# Substitutions in a nanobody designed against tubulin-specific chaperone A

The target was tubulin-specific chaperone A from *Smittium culicis*.

Target sequence: MSSLKSLKIKSGSLSRLAKDKIVYIKESEQIKLKIDELVKNNADEWDIKKQREILEETLNMLPGCDKRIAVAHEDLSNLVVS

Starting nanobody, numbered sequentially along the chain: EVQLQESGGGLVQAGGSLRLSCAASGSSISTNNMGWYRQAPGKQREVVAVITSDGLAAYVDSVKGRFTISRDNAKNTVYLQMNSLKPEDTAVYYCNVLGVDYSSYGEWGKGTLVTVSS

A model of the two together, with the target as the first chain:
Amino acid sequence: MSSLKSLKIKSGSLSRLAKDKIVYIKESEQIKLKIDELVKNNADEWDIKKQREILEETLNMLPGCDKRIAVAHEDLSNLVVS
Amino acid sequence: EVQLQESGGGLVQAGGSLRLSCAASGSSISTNNMGWYRQAPGKQREVVAVITSDGLAAYVDSVKGRFTISRDNAKNTVYLQMNSLKPEDTAVYYCNVLGVDYSSYGEWGKGTLVTVSS
């Protein structure tokens, strides 16, 4: 595989991973606001717990995103240096 | 401690444009992720857009392609360019610092009112 083709593939992968991360951050903000509303309105405890579980699941995606981004960044850096 | 002041709201006809500003004072926001939010009359506050410290942005579906969040770290300011405005965009708009933990925000400011007439 040519160095240029490999560089293009790795740059695209890094860009996609970064976009995934910011989407999870946006979604977590949406869930946080929904929880705040439910608490203010004294909503049923089960509804609040369910939203907190969804928030936790969304935020648990972030460490995996960070790890994959770090790997992709290192791969791109090694290709450029070589 | 960061203090945020929103400005740039006003009355505009549908299809028009406005540019909102969020000026920060007290501390630099250059390393913070930032968000724009809005609250329509009688409705709950909602996320509009978020931007990372390095400039990546995401938007809610209802504003994609019409709104642009940006930042100018030298001016310690975040912006929201709003184009193709619709009456359903009518709301008080707020900015805030995204919390470093899962459940916190900074204090909300007074916001800036955007009214879009049909």

No binder described here was made or assayed; all structures and binding effects are computational predictions.

## p.Tyr59Trp/p.Tyr102His

The p.Tyr59Trp/p.Tyr102His substitutions were predicted to be roughly neutral for affinity, and the starting design remained the baseline. In the binder's CDR2, Tyr59 had formed a backbone hydrogen bond with target Lys26, which tryptophan only grazed. In CDR3, histidine gave up Tyr102's backbone bond to target Lys32 and its packing against Leu59. Binder Thr52 also left target Ile22. These losses did not explain the unchanged outcome.

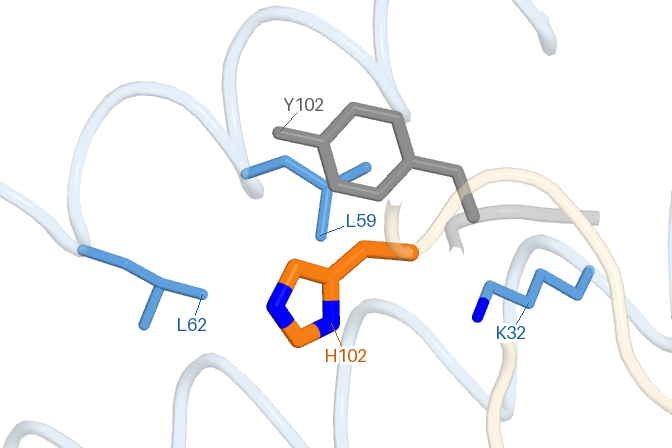
Close-up of p.Tyr102His with target Lys32, Leu59 and Leu62, showing the old side chain in gray, the new in orange and target residues in blue. These views use one predicted model apiece and draw its polar contacts as dashes; a bond that most other predictions lack is treated as absent in the text.

## p.Asn33Trp/p.Val50Phe/p.Asp101Arg

Grafting p.Asn33Trp/p.Val50Phe/p.Asp101Arg onto the baseline loosened its predicted grip, and the variant was dropped. No reliable binding mode emerged. Binder Val50 had rested against target Ile22 and Lys26, Asn33 in CDR1 had brushed target Ile25, and Asp101 had lacked a stable partner. Two new aromatic rings may have crowded the target helix, although the charge reversal could also have contributed.

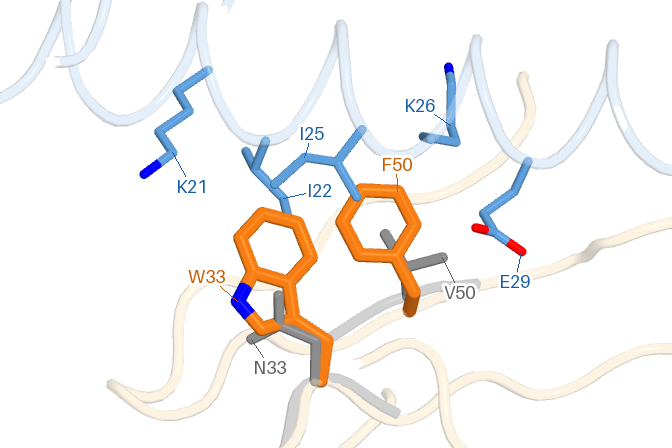
p.Val50Phe and p.Asn33Trp superimposed on the baseline pose, with target Ile22, Ile25 and Lys26.

## p.Ala58Met/p.Tyr102Asp

Modeling suggested that, upon p.Ala58Met/p.Tyr102Asp, the binder lost affinity, so neither substitution was kept. The complex could not be placed with confidence. Binder Ala58 had sat against target Ile22 and Lys26, perhaps leaving little room for methionine. Aspartate, meanwhile, put a charge where binder Tyr102 had met the hydrophobic target Leu59. Either could have been responsible.

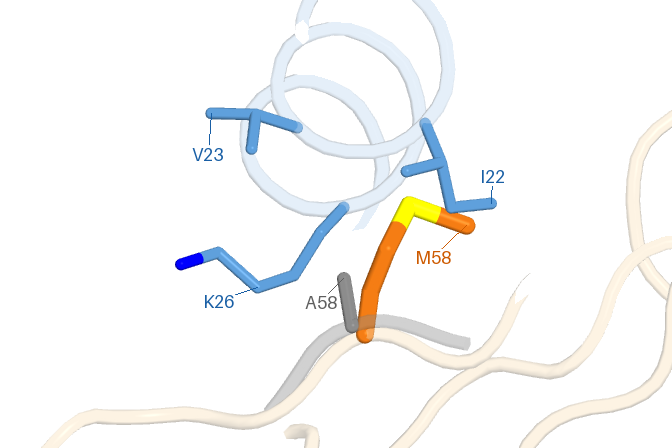
p.Ala58Met overlaid on the baseline pose, with target Ile22, Val23 and Lys26.

## p.Thr52Ile/p.Leu56Tyr

The p.Thr52Ile/p.Leu56Tyr pair was a predicted loss for binding and was discarded. Binder Thr52 had contacted target Ile22, and Leu56 had lain against target Ala18, but the variant had no dependable pose. Both CDR2 side chains grew, and a rigid tyrosine ring may have been particularly hard to accommodate against the helix.

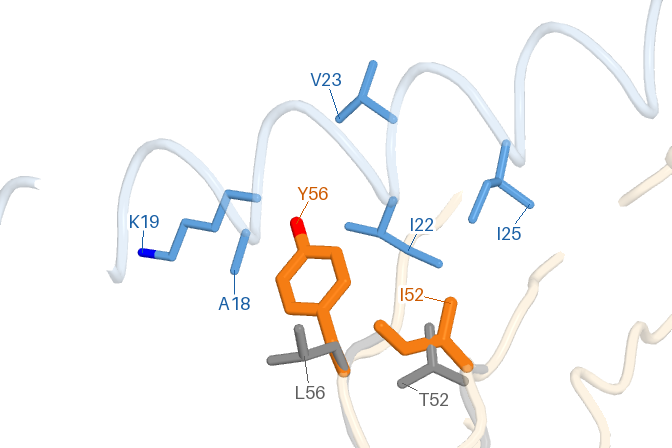
p.Leu56Tyr and p.Thr52Ile placed on the baseline pose, with target Ala18, Lys19 and Ile22.

## p.Leu56Met/p.Leu98Ile

Computationally, the binder carrying p.Leu56Met/p.Leu98Ile bound far more favorably than the baseline and replaced it. Each residue kept its partner: binder Met56 against target Ala18, and Ile98, in CDR3, against target Glu29. The differences lay elsewhere. Binder Tyr37 gained packing with target Glu29, while Tyr102 left target Leu59 to lie against Lys21 and hydrogen-bond to Asp66. Binder Tyr105 withdrew from target Leu33. Flexible methionine and β-branched isoleucine may have let the loops settle differently, but their contributions were not separated.

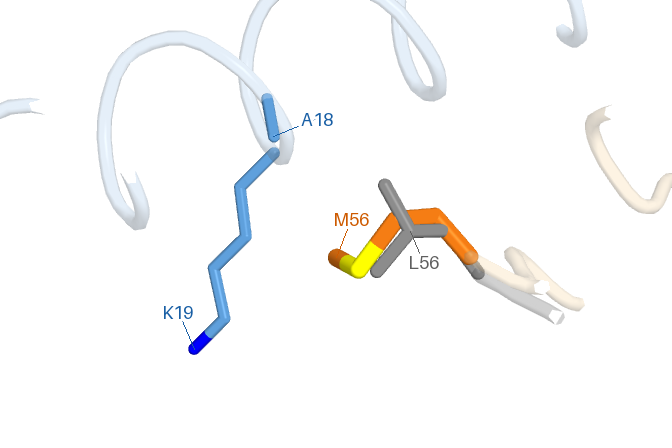
p.Leu56Met beside target Ala18 and Lys19.

## p.Ile51Leu/p.Tyr59His

With p.Ile51Leu/p.Tyr59His in place, the binder was expected to bind about as well as before, and the baseline stood. Binder residue 51 only skimmed target Ile22 as either isomer. Histidine lost Tyr59's backbone bond to target Lys26, as tryptophan had, again suggesting that this bond was dispensable.

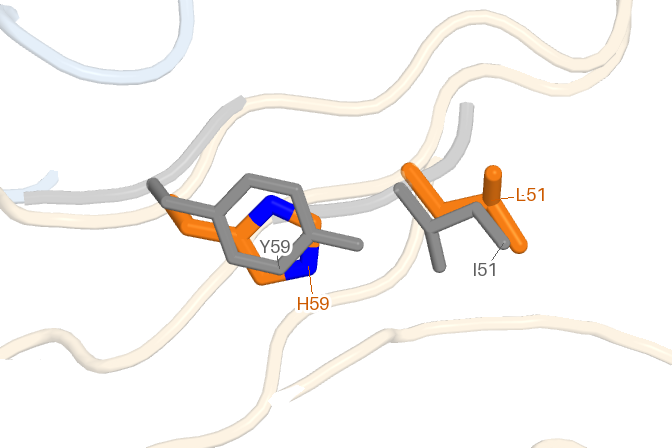
p.Tyr59His and p.Ile51Leu, with no target residue near enough to be drawn.

## p.Tyr59Lys/p.Ser103His

The p.Tyr59Lys/p.Ser103His substitutions had little effect on predicted affinity and were not adopted. Binder Lys59 likewise retained only slight contact with target Lys26. His103 reached further than the marginally engaged serine, hydrogen-bonding to target Glu56 and packing against Glu56 and Leu59. However, binder Tyr102 returned to target Leu59 and abandoned Lys21 and Asp66, so gains and losses may have canceled.

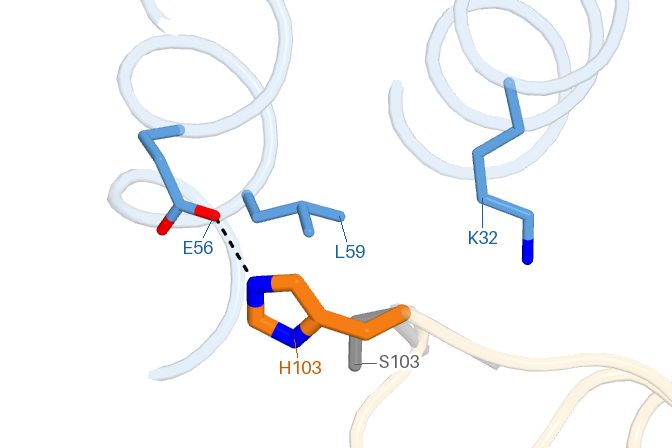
p.Ser103His with target Lys32, Glu56 and Leu59.

## p.Tyr102Met/p.Tyr105Phe

Introducing p.Tyr102Met/p.Tyr105Phe improved the modeled grip, and this variant became the baseline. Binder Tyr105 had packed against target Lys32 and hydrogen-bonded to Asp36. Phenylalanine, lacking the hydroxyl, lost that bond but lay across target Lys32, Leu33 and Asp36. Binder Met102 merely brushed target Lys32 and Leu55, surrendering the tyrosine's contacts, including bonds to Lys21, Lys32 and Asp66. Binder Ile98 gained target Ile25, while Tyr37 lost its packing against Glu29. A better nonpolar fit may have outweighed the lost bonds, though neither substitution was tried alone.

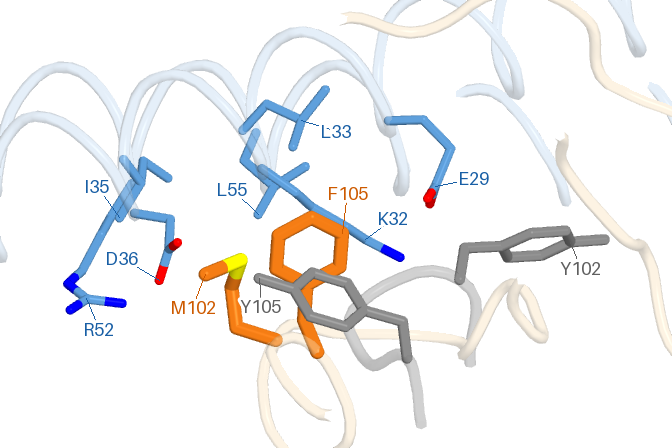
p.Tyr102Met and p.Tyr105Phe, with the earlier binder overlaid on the new pose, near target Lys32, Leu33, Asp36 and Leu55.

## p.Ile98Phe/p.Met102Gln

Upon p.Ile98Phe/p.Met102Gln, the modeled binder lost much of its affinity, and the baseline was retained. No credible complex was obtained. Binder Ile98 had fitted against target Ile25 and Glu29, a space that accepted leucine or isoleucine but perhaps not a ring. A cost from the more polar glutamine, replacing the lightly engaged Met102, could not be excluded.

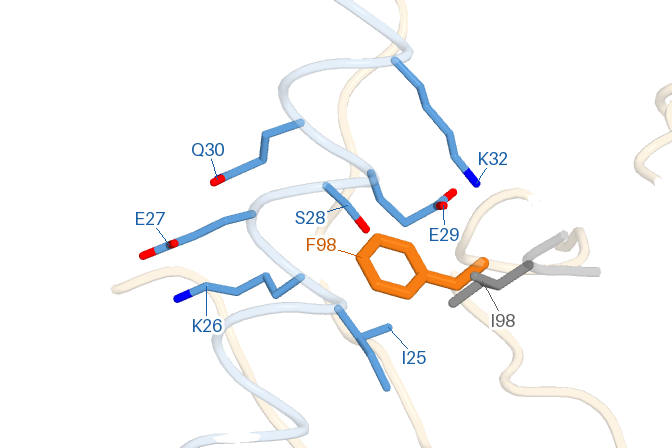
p.Ile98Phe superimposed on the baseline pose, with target Ile25, Glu29 and Lys32.

## p.Thr31Ser/p.Ser103Thr

The p.Thr31Ser/p.Ser103Thr pair was essentially binding-neutral in the prediction and was not retained. Binder residue 31, in CDR1, had no consistent partner before or after. Thr103 came just within reach of target Lys32, Leu55 and Leu59, where serine had made no lasting contact. Removing or adding a methyl group at the periphery apparently mattered little.

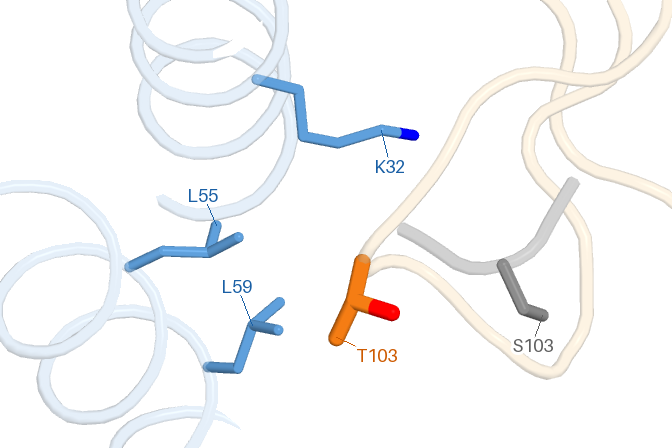
p.Ser103Thr, with the earlier binder overlaid on the new pose, near target Lys32, Leu55 and Leu59.

## p.Asn33His/p.Asp101Asn/p.Phe105Leu

The binder carrying p.Asn33His/p.Asp101Asn/p.Phe105Leu was computed to bind comparably to the baseline, which was kept. Binder His33 packed against target Ile25, which asparagine had only grazed, and residue 101 remained marginal without its charge. Leu105 preserved phenylalanine's contacts with target Lys32 and Leu33 but lost Asp36. An aliphatic side chain thus seemed workable there, unless His33 was compensating.

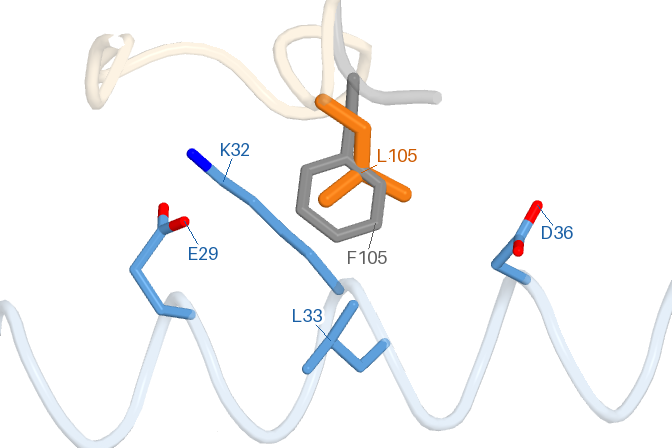
p.Phe105Leu with target Glu29, Lys32, Leu33 and Asp36.

## p.Ile51Pro/p.Ala58Arg/p.Tyr59Trp

With p.Ile51Pro/p.Ala58Arg/p.Tyr59Trp, the binder was expected to bind far worse, and it was set aside. Its position on the target was uncertain. Trp59 had been tolerated earlier, which cast suspicion on the other substitutions. Proline could have distorted the binder strand at residue 51, despite its slight contact with target Ile22. Arginine brought bulk and positive charge to where Ala58 had met target Ile22 and the similarly charged Lys26.

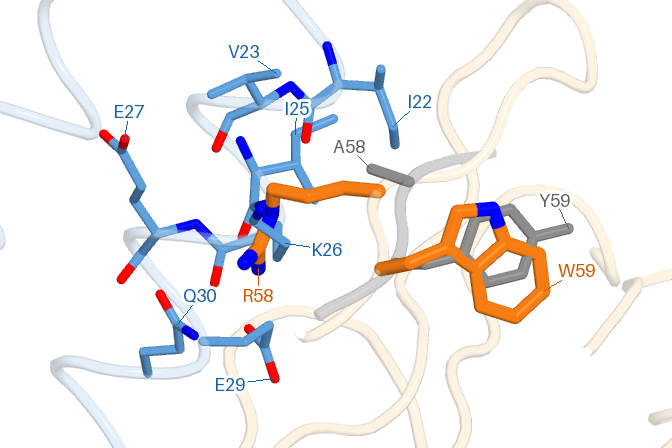
p.Ala58Arg and p.Tyr59Trp placed on the baseline pose, with target Ile22, Val23 and Lys26.

## p.Asn32Asp/p.Thr52Asp/p.Ser103Thr

The p.Asn32Asp/p.Thr52Asp/p.Ser103Thr substitutions enhanced predicted affinity and were carried forward as the baseline. Their own contacts did not explain this. Binder residue 32 still had no steady partner, Asp52 touched target Ile22 less than threonine had, and Thr103 again skimmed target Lys32, Leu55 and Leu59. Nearby, however, binder Met56 gained target Ile22 and Ala58 gained Val23. CDR2 may have seated more closely, and the added negative charge may have suited this lysine-rich helix.

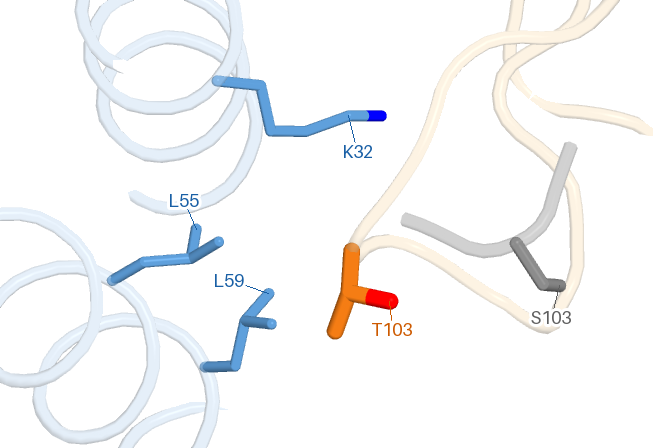
p.Ser103Thr beside target Lys32, Leu55 and Leu59, with the earlier binder superimposed on the new pose.

## p.Tyr59His/p.Ser104Asn

Adding p.Tyr59His/p.Ser104Asn greatly loosened the predicted grip, leaving the baseline in place. The variant had no trustworthy pose. Binder Tyr59 and Ser104 had formed backbone hydrogen bonds with target Lys26 and Lys32, respectively. Because His59 had been tolerated on an earlier baseline, Asn104 was the likelier cause, perhaps by altering the CDR3 conformation that presented the backbone to the target.

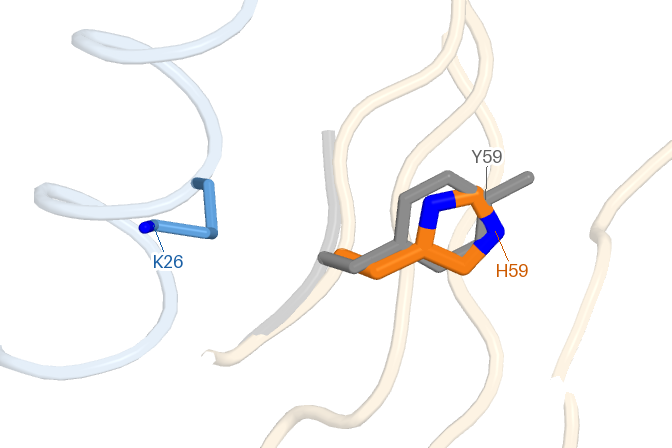
p.Tyr59His overlaid on the baseline pose, with target Lys26.

## p.Val50Thr/p.Met56Phe

Modeling indicated a large loss of affinity upon p.Val50Thr/p.Met56Phe, and the pair was rejected. No convincing binding mode remained. Threonine resembles valine in shape, but introduced a hydroxyl where binder Val50 had packed against target Ile22 and Lys26. Phenylalanine, like tyrosine earlier, may have been too rigid to follow binder Met56 along target Ala18, Lys19 and Ile22.

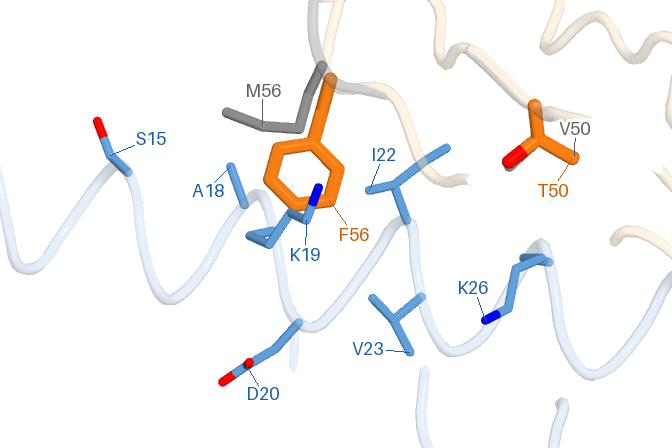
p.Met56Phe and p.Val50Thr superimposed on the baseline pose, with target Ala18, Lys19, Ile22 and Lys26.

## p.Met56Leu/p.Ile98Leu/p.Met102Leu

The p.Met56Leu/p.Ile98Leu/p.Met102Leu combination was a large predicted loss for binding and was not kept. Each leucine engaged less of the target. Binder residue 56 lost target Lys19, and residue 98 lost target Ile25. In this baseline, Met102 had packed against target Leu59 and Leu62 and made a backbone bond to Lys32; leucine retained only Leu59. All three remained hydrophobic, suggesting that shape and reach mattered.

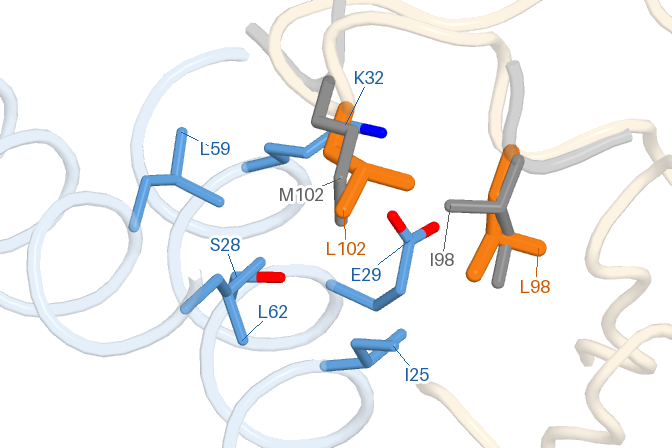
p.Met102Leu and p.Ile98Leu with target Ile25, Glu29, Leu59 and Leu62.

## p.Met56Leu/p.Met102Tyr/p.Phe105Tyr

Computationally, the binder carrying p.Met56Leu/p.Met102Tyr/p.Phe105Tyr bound much less favorably than the baseline, which was retained. Restoring these starting residues shifted the pose. Binder Leu56 kept only target Ala18, Tyr102 exchanged target Leu59 for Ile25, and Tyr105 merely grazed target Glu29 and Lys32. Binder Ala57 and Tyr59 lost their backbone bonds to target Lys19 and Lys26, and Ala58 left Val23. The fit of the two loops therefore appeared interdependent.

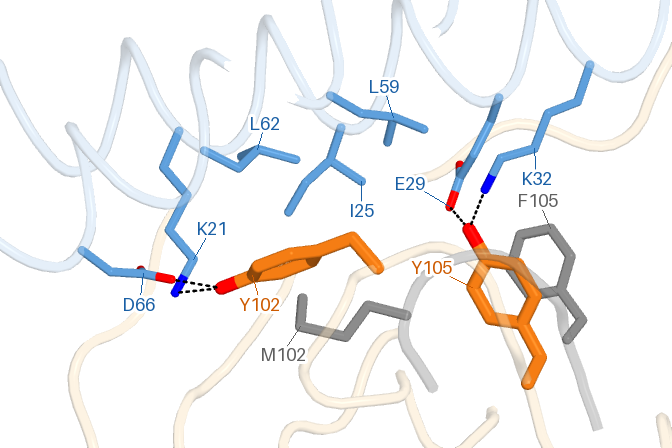
p.Met102Tyr and p.Phe105Tyr, with the earlier binder overlaid on the new pose, near target Ile25, Lys32, Leu59 and Leu62.

## The resulting design

The best design carried p.Asn32Asp/p.Thr52Asp/p.Leu56Met/p.Leu98Ile/p.Tyr102Met/p.Ser103Thr/p.Tyr105Phe. It was predicted to bind far better than the starting nanobody, with a confidently modeled interface.

Final sequence: EVQLQESGGGLVQAGGSLRLSCAASGSSISTDNMGWYRQAPGKQREVVAVIDSDGMAAYVDSVKGRFTISRDNAKNTVYLQMNSLKPEDTAVYYCNVIGVDMTSFGEWGKGTLVTVSS

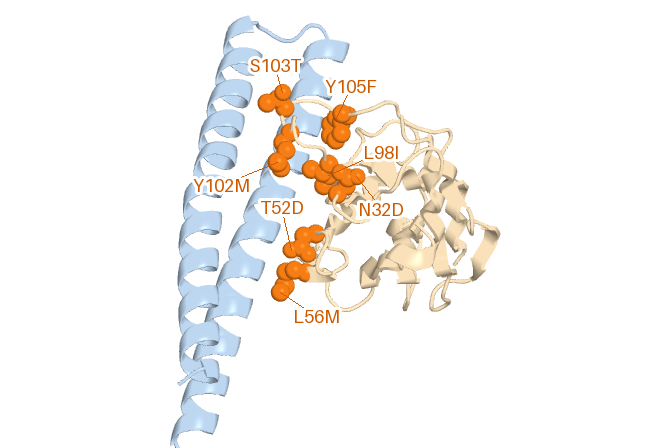
The final complex, with the target in pale blue, the binder in pale orange and side chains differing from the start as orange spheres.

## What the predictions favored

The predictions favored close, largely nonpolar packing along the target helix from Ala18 to Glu37. In binder CDR2, they favored flexible methionine at 56 against target Ala18, Lys19 and Ile22, valine at 50 against Ile22 and Lys26, and small alanine at 58 against Ile22, Val23 and Lys26. In CDR3, they favored β-branched isoleucine at 98 against target Ile25 and Glu29, methionine at 102 reaching Leu59 and Leu62, and phenylalanine, or possibly leucine, at 105 over Lys32 and Leu33.

The unchanged framework completed the interface: binder Tyr37 hydrogen-bonded to target Glu29, Val47 met Glu29 and Gln30, Gln44 met Glu37, and Tyr37, Arg45 and Trp108 contacted Leu33. The backbone of binder residues 57 and 59 bonded to target Lys19 and Lys26, respectively, and that of 102 and 104 to Lys32. Binder positions 59 and 103 accepted varied side chains, and aspartates at 32 and 52 accompanied a predicted gain.

The predictions disfavored variants with aromatic rings at binder positions 50, 56 or 98, long side chains at 58, threonine at 50, proline at 51, aspartate or glutamine at 102, or asparagine at 104. Because every trial combined substitutions, these preferences remained inferences about the individual positions.